# Side-chain edits in a minibinder against Csa5

The target is the type I-A CRISPR-associated protein Csa5 from a Candidatus Bathyarchaeota archaeon.

Target sequence: MSKLYDLFSNPAVESFGRALRYALMTCEDYASLIELEYVETPVEFAESLKKFIRRYDACARRYERETGQRSYRPNEAELDELVRLTEEYKVRTVCSALIAHALVRPAKEE

Starting binder sequence: MSREEELERLKEEVRRAEAEYNRAIAEAVRERGSEASDRRLERARRRLVRAVRRYRRLNGGRMPRELYRERREALLRLWEAL

All structures and binding effects described here, however plausible, are computed predictions rather than measurements.

## E35→L

Binder E35, in helix 2, lies against target M1 and hydrogen-bonds to its backbone. The change to leucine seems to hurt predicted binding severely, and the starting design is retained. The variant cannot be placed reliably on the target. Leucine's side chain cannot form the hydrogen bond, which may explain the loss.

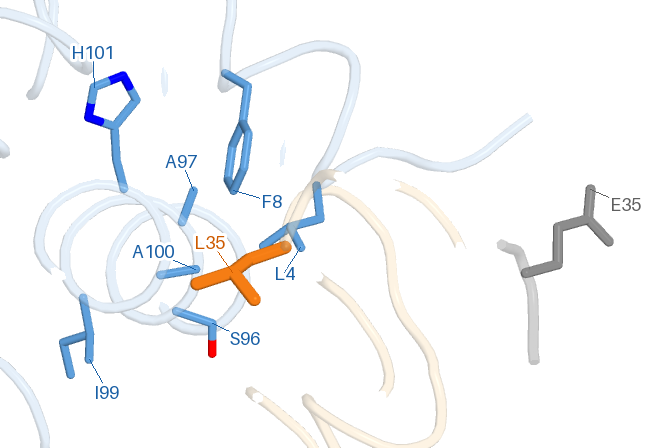
E35→L laid onto the earlier design's pose, with the old side chain gray, the new one orange, and target residues, including L4, F8 and A100, blue. Only one of the repeated predictions is pictured each time, with dashes for its possible hydrogen bonds; only those that persist from model to model count as bonds in the text.

## R32→E and W79→H

Binder R32, in a loop, rests on target Y5, while binder W79, in helix 3, meets target R21, M25, L103 and R105. With glutamate and histidine in their places, the prediction is better binding, and both edits are carried forward.

Both new residues keep those partners, and H79 adds a hydrogen bond to the backbone of target L103. A smaller, polar ring may suit this partly charged patch, but neither edit can be credited alone.

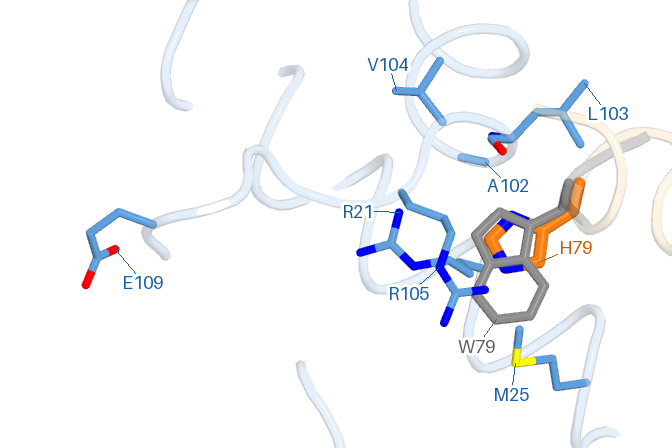
W79→H with target R21, M25, L103 and R105.

## L75→I

Binder L75, in helix 3, packs against target L24 and L103. The isoleucine variant is expected to bind more weakly than the best design so far and is set aside. I75 keeps both partners and adds target A102, while binder H79 loses target M25. Branching close to the backbone may fit this helix less well, even with hydrophobicity preserved.

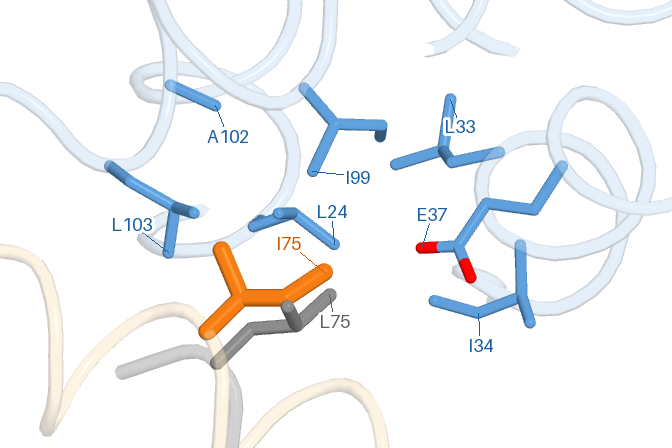
L75→I with target L24, A102 and L103.

## D38→W and R72→Y

Binder D38, in helix 2, hydrogen-bonds to target S2 and the backbone of K3 and L4. Binder R72, in helix 3, bonds to the backbone of target L24 and M25 and touches Y30. Introducing tryptophan and tyrosine appears to damage predicted binding badly, and neither is kept.

W38 lies against target L4, T93 and S96 without aspartate's hydrogen bonds, and Y72 loses the bond to target M25. Ring packing probably compensates poorly for these polar contacts, though either edit could be responsible.

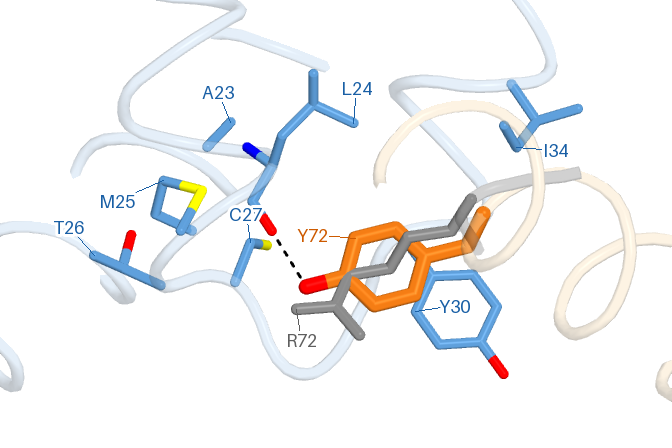
R72→Y with target L24, M25 and Y30.

## R53→N and L82→Q

Binder R53, in helix 2, forms a salt bridge with target E40, and the binder's terminal L82 grazes target L103. For the asparagine and glutamine variant, the computed result is much poorer binding, so it is discarded.

N53 scarcely reaches target E40, Q82 rests on target R105, and binder E35 loses its bond to target M1. The missing salt bridge is a plausible cause, but the paired edits leave this unresolved.

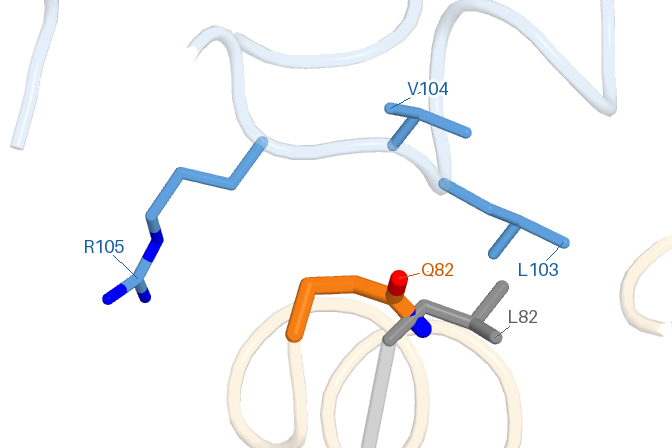
L82→Q with target L103, V104 and R105.

## V29→W

Binder V29, in helix 1, contacts target V104. The tryptophan variant is predicted to bind far more weakly than the best design so far, and valine stays. W29 retains that contact and reaches target F8, while binder D38 loses its bond to the backbone of target L4. The large ring may disturb the neighbouring polar contacts.

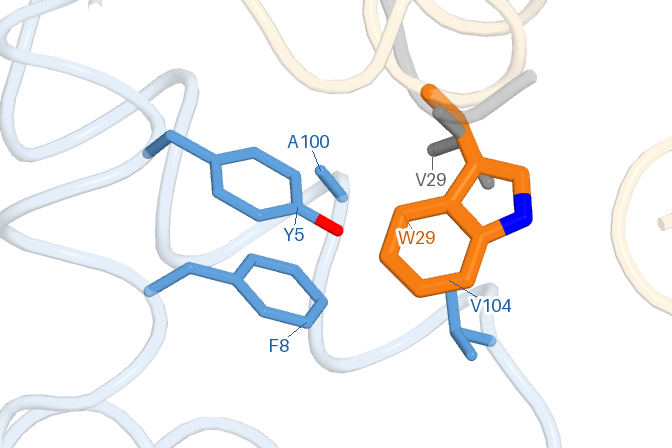
V29→W with target Y5, F8, A100 and V104.

## R71→L

Binder R71, in helix 3, lies along target I34 and forms a salt bridge with target E37. Leucine here seems to hurt modelled binding greatly and is rejected. No dependable bound arrangement emerges. The likely difficulty is that leucine offers a hydrophobic surface but no polar partner for the target's carboxylate.

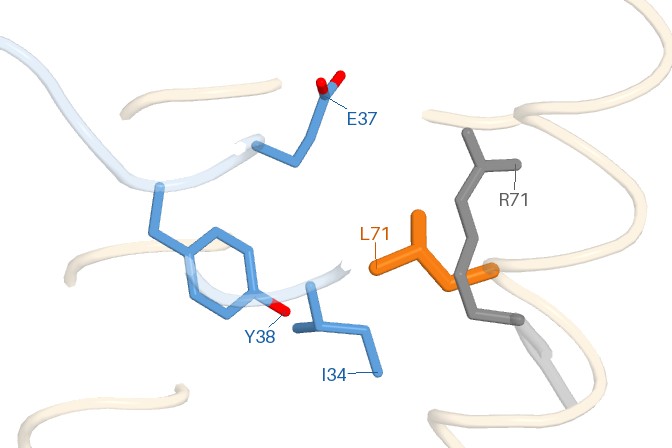
R71→L with target I34, E37 and Y38.

## R45→Q

Binder R45, in helix 2, hydrogen-bonds to the backbone of target L36, E37 and V39 and presses against target E37, R92 and C95. With glutamine, the prediction is better binding, and the edit is carried forward.

Q45 keeps the backbone bond to target E37 and the contact with R92, and gains a hydrogen bond to target S96. Binder E42 also comes to touch target K90. Removing a positive charge beside target R92 may outweigh the lost backbone bonds.

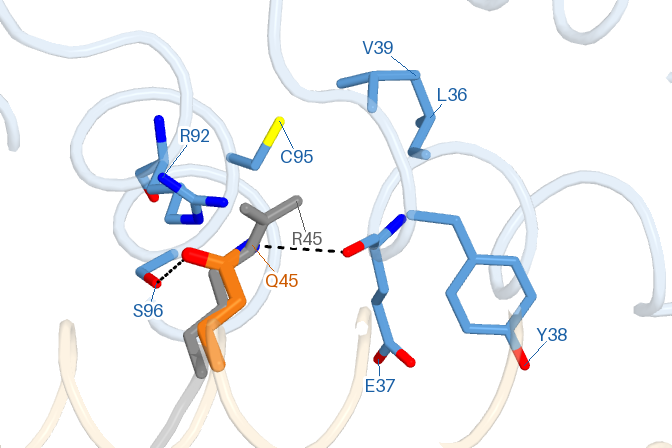
R45→Q with target E37, R92, C95 and S96.

## R71→I

Binder R71 still touches target I34 and pairs with target E37. The isoleucine variant is expected to bind far more weakly than the best design so far and is dropped. Its placement on the target is uncertain, as with leucine, reinforcing the inference that hydrocarbon alone is insufficient here.

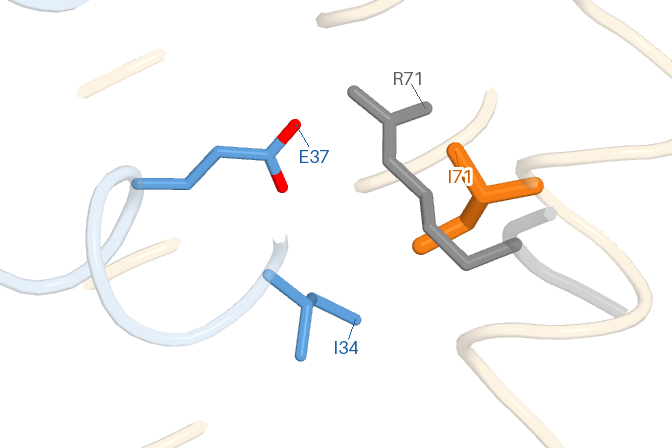
R71→I laid onto the earlier design's pose, with target I34 and E37.

## L76→Y

Binder L76, in helix 3, sits against target L24 and M25. The change to tyrosine appears to weaken predicted binding, so leucine remains. Y76 touches only target M25, suggesting that a flat, rigid ring follows this hydrophobic surface less closely.

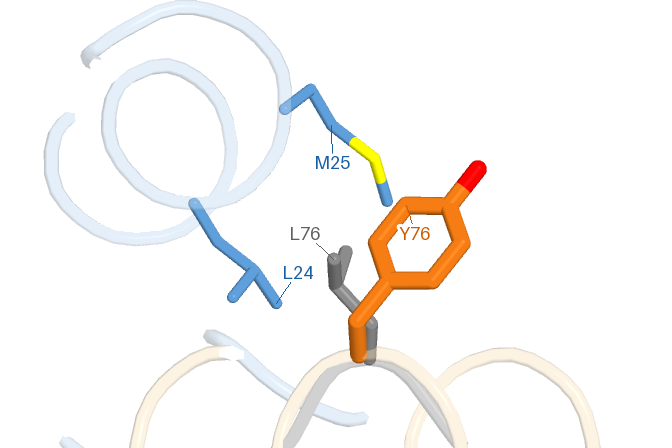
L76→Y with target L24 and M25.

## R71→Q

Binder R71, with its contact to target I34 and salt bridge to target E37, now becomes glutamine. The computed result is better binding, and the edit is carried forward.

Q71 packs against both target residues and hydrogen-bonds to E37. Binder Y21 gains contact with target I99 and binder L48 with target E37, although binder Q45 loses its backbone bond. Set beside leucine and isoleucine, glutamine suggests that this position needs a hydrogen-bond donor but can do without a charge.

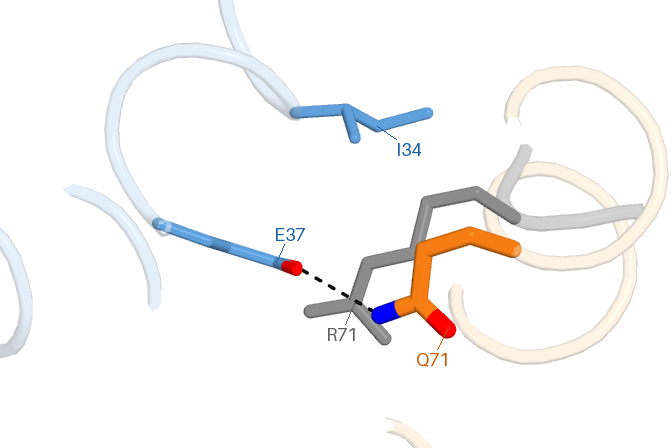
R71→Q with target I34 and E37.

## V29→A and L48→F

Binder V29 touches target V104, and binder L48, in helix 2, touches target E37 and Y38. The alanine and phenylalanine variant is predicted to bind much more weakly than the best design so far and is not retained.

A29 contacts target F8 instead of V104, F48 keeps leucine's partners, and binder E35 separates from target M1. Shrinking one side chain while enlarging another may shift how the binder sits, though their effects cannot be separated.

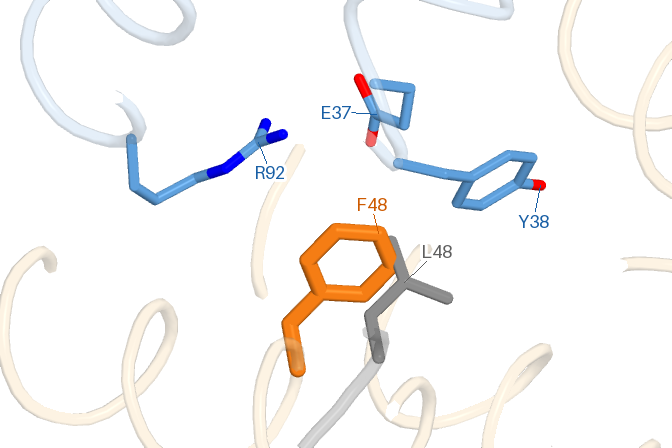
L48→F with target E37, Y38 and R92.

## R46→Q

Binder R46, in helix 2, holds a positive charge near target K90 and R92, which are also positive. Changing it to glutamine seems to do little for predicted binding, and arginine stays. Q46 only brushes target R92. Any repulsion relieved is probably small, perhaps because these flexible side chains can avoid one another.

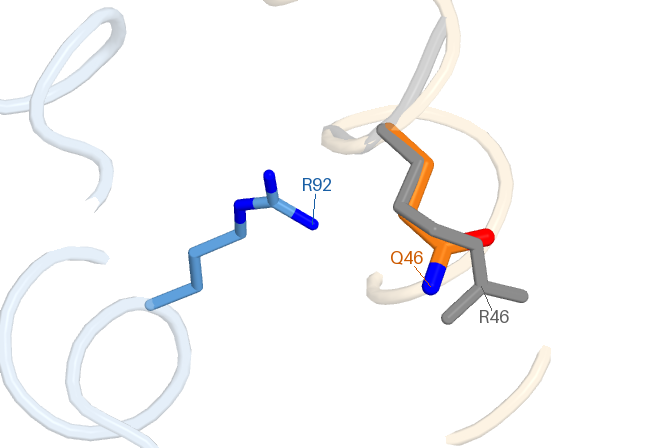
R46→Q with target R92.

## R46→A and L75→K

Binder R46 lies near target K90 and R92, while binder L75 rests on target L24 and L103. With alanine and lysine, the prediction is about the same binding, and neither edit is adopted.

A46 makes no persistent contact. K75 preserves leucine's packing and forms a salt bridge with target E37, which loses its hydrogen bond from binder Q71. Lysine's hydrocarbon stem, which lacks isoleucine's branch near the backbone, may stand in for leucine while its tip merely exchanges one polar contact for another.

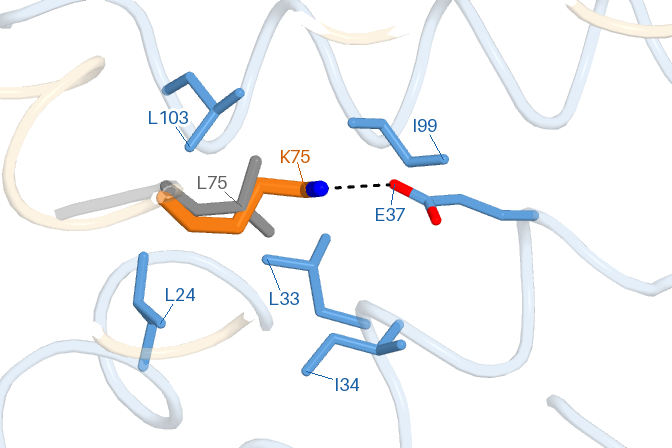
L75→K with target L24, E37 and L103.

## D38→L and Q45→N

Binder D38 hydrogen-bonds to target S2 and the K3 backbone; binder Q45 touches target R92 and bonds to target S96. The leucine and asparagine variant is expected to bind far more weakly than the best design so far and is discarded.

L38 touches target S2 and L4 without hydrogen bonds, N45 bonds to target R92 instead of S96, and binder E35 loses target M1. A loosened hold on the target's N-terminus may be responsible, although the shorter amide could also contribute.

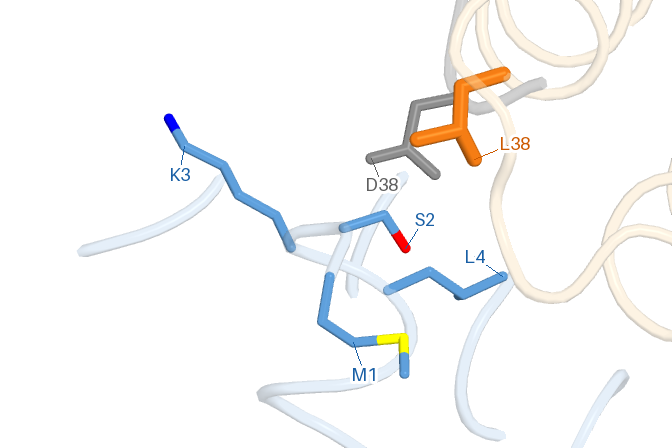
D38→L with target M1, S2, K3 and L4.

## V49→I

Binder V49, in helix 2, contacts target E40. Isoleucine appears to leave modelled binding essentially unchanged, so valine is kept. I49 additionally reaches target Y38 and R92. There seems to be room for the extra carbon, but wider contact need not improve the fit.

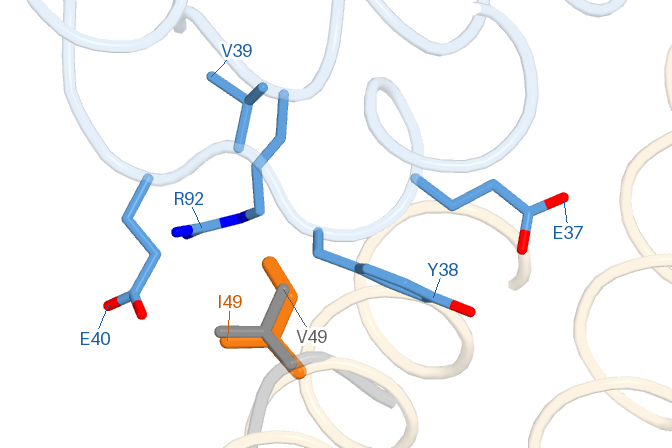
V49→I with target Y38, E40 and R92.

## D38→E and Q45→D

Binder D38 bonds to target S2 and the K3 backbone, and binder Q45 meets target R92 and S96. The glutamate and aspartate variant is predicted to bind more weakly than the best design so far and is set aside.

E38 keeps target S2 but moves its backbone bond to target L4. D45 forms a salt bridge with target R92 and gives up S96, while binder E35 again loses target M1. The new charge pair may not repay these disruptions, though neither edit is tested alone.

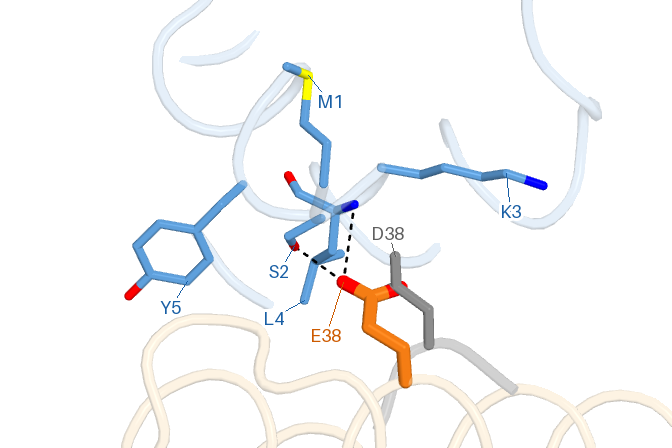
D38→E with target M1, S2, K3 and L4.

## L76→I

Binder L76 lies against target L24 and M25. For isoleucine, the computed result is about equal binding, and leucine stays. I76 keeps both partners, unlike tyrosine, suggesting that either aliphatic shape can cover this patch.

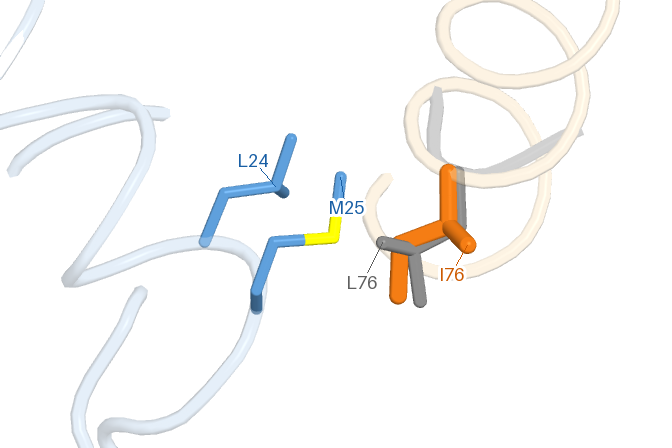
L76→I with target L24 and M25.

## E32→F

Binder E32 rests on target Y5. The change to phenylalanine seems to make little difference to predicted binding and is not adopted. F32 touches target Y5 and F8, but binder L41 loses target L4 and binder L78 loses target L103. Gains and losses may cancel, and a negative charge appears unnecessary here.

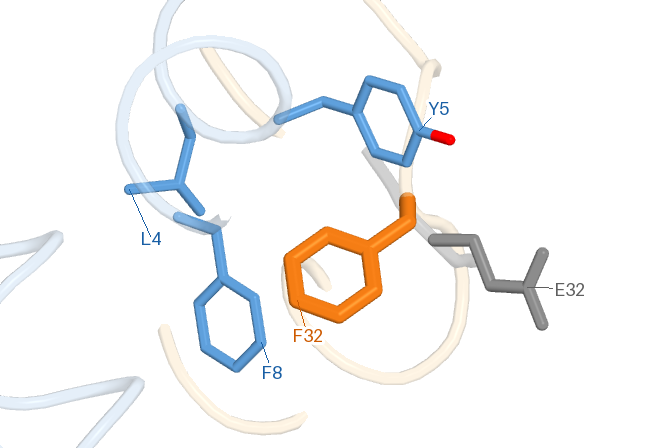
E32→F with target L4, Y5 and F8.

## The final design and what the target favors

The best design overall carries R32→E, R45→Q, R71→Q and W79→H. It is predicted to bind far better than the starting design, with a confidently modelled interface.

Final binder sequence: MSREEELERLKEEVRRAEAEYNRAIAEAVREEGSEASDRRLERAQRRLVRAVRRYRRLNGGRMPRELYREQREALLRLHEAL

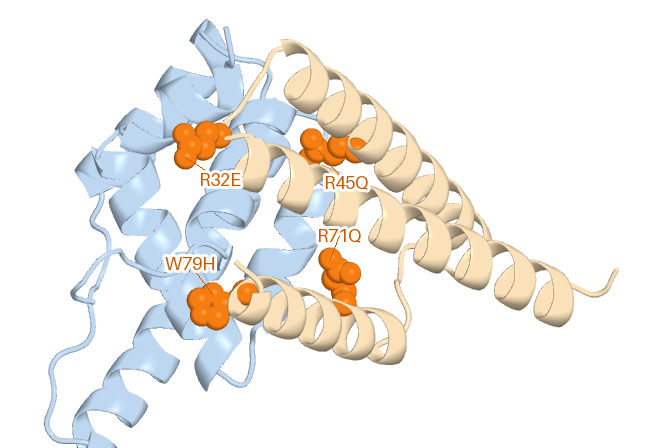
The whole final complex, with the target pale blue, the binder pale orange, and side chains that differ from the start as orange spheres.

The predictions favor neutral hydrogen-bonding side chains at binder positions 45 and 71. Glutamine improves on arginine at each, bonding to target S96 and E37 respectively, whereas leucine or isoleucine at 71 is strongly disfavored. They also favor keeping binder E35 and D38 against the target's N-terminus: every variant that loses the bond to target M1 fares worse. Paired edits give less direct support for binder R53 opposite target E40, and for binder R72 and H79 bonding to the target's backbone.

For hydrophobic packing, the predictions favor moderate size: binder V29 against target V104, and binder L75 and L76 across target L24, M25 and L103. They argue against tryptophan at binder position 29, isoleucine at 75 and tyrosine at 76. Binder positions 32, 46 and 49 tolerate the replacements tried. Overall, the predictions favor preserving well-placed polar bonds and close aliphatic packing over adding bulk to reach more of the target.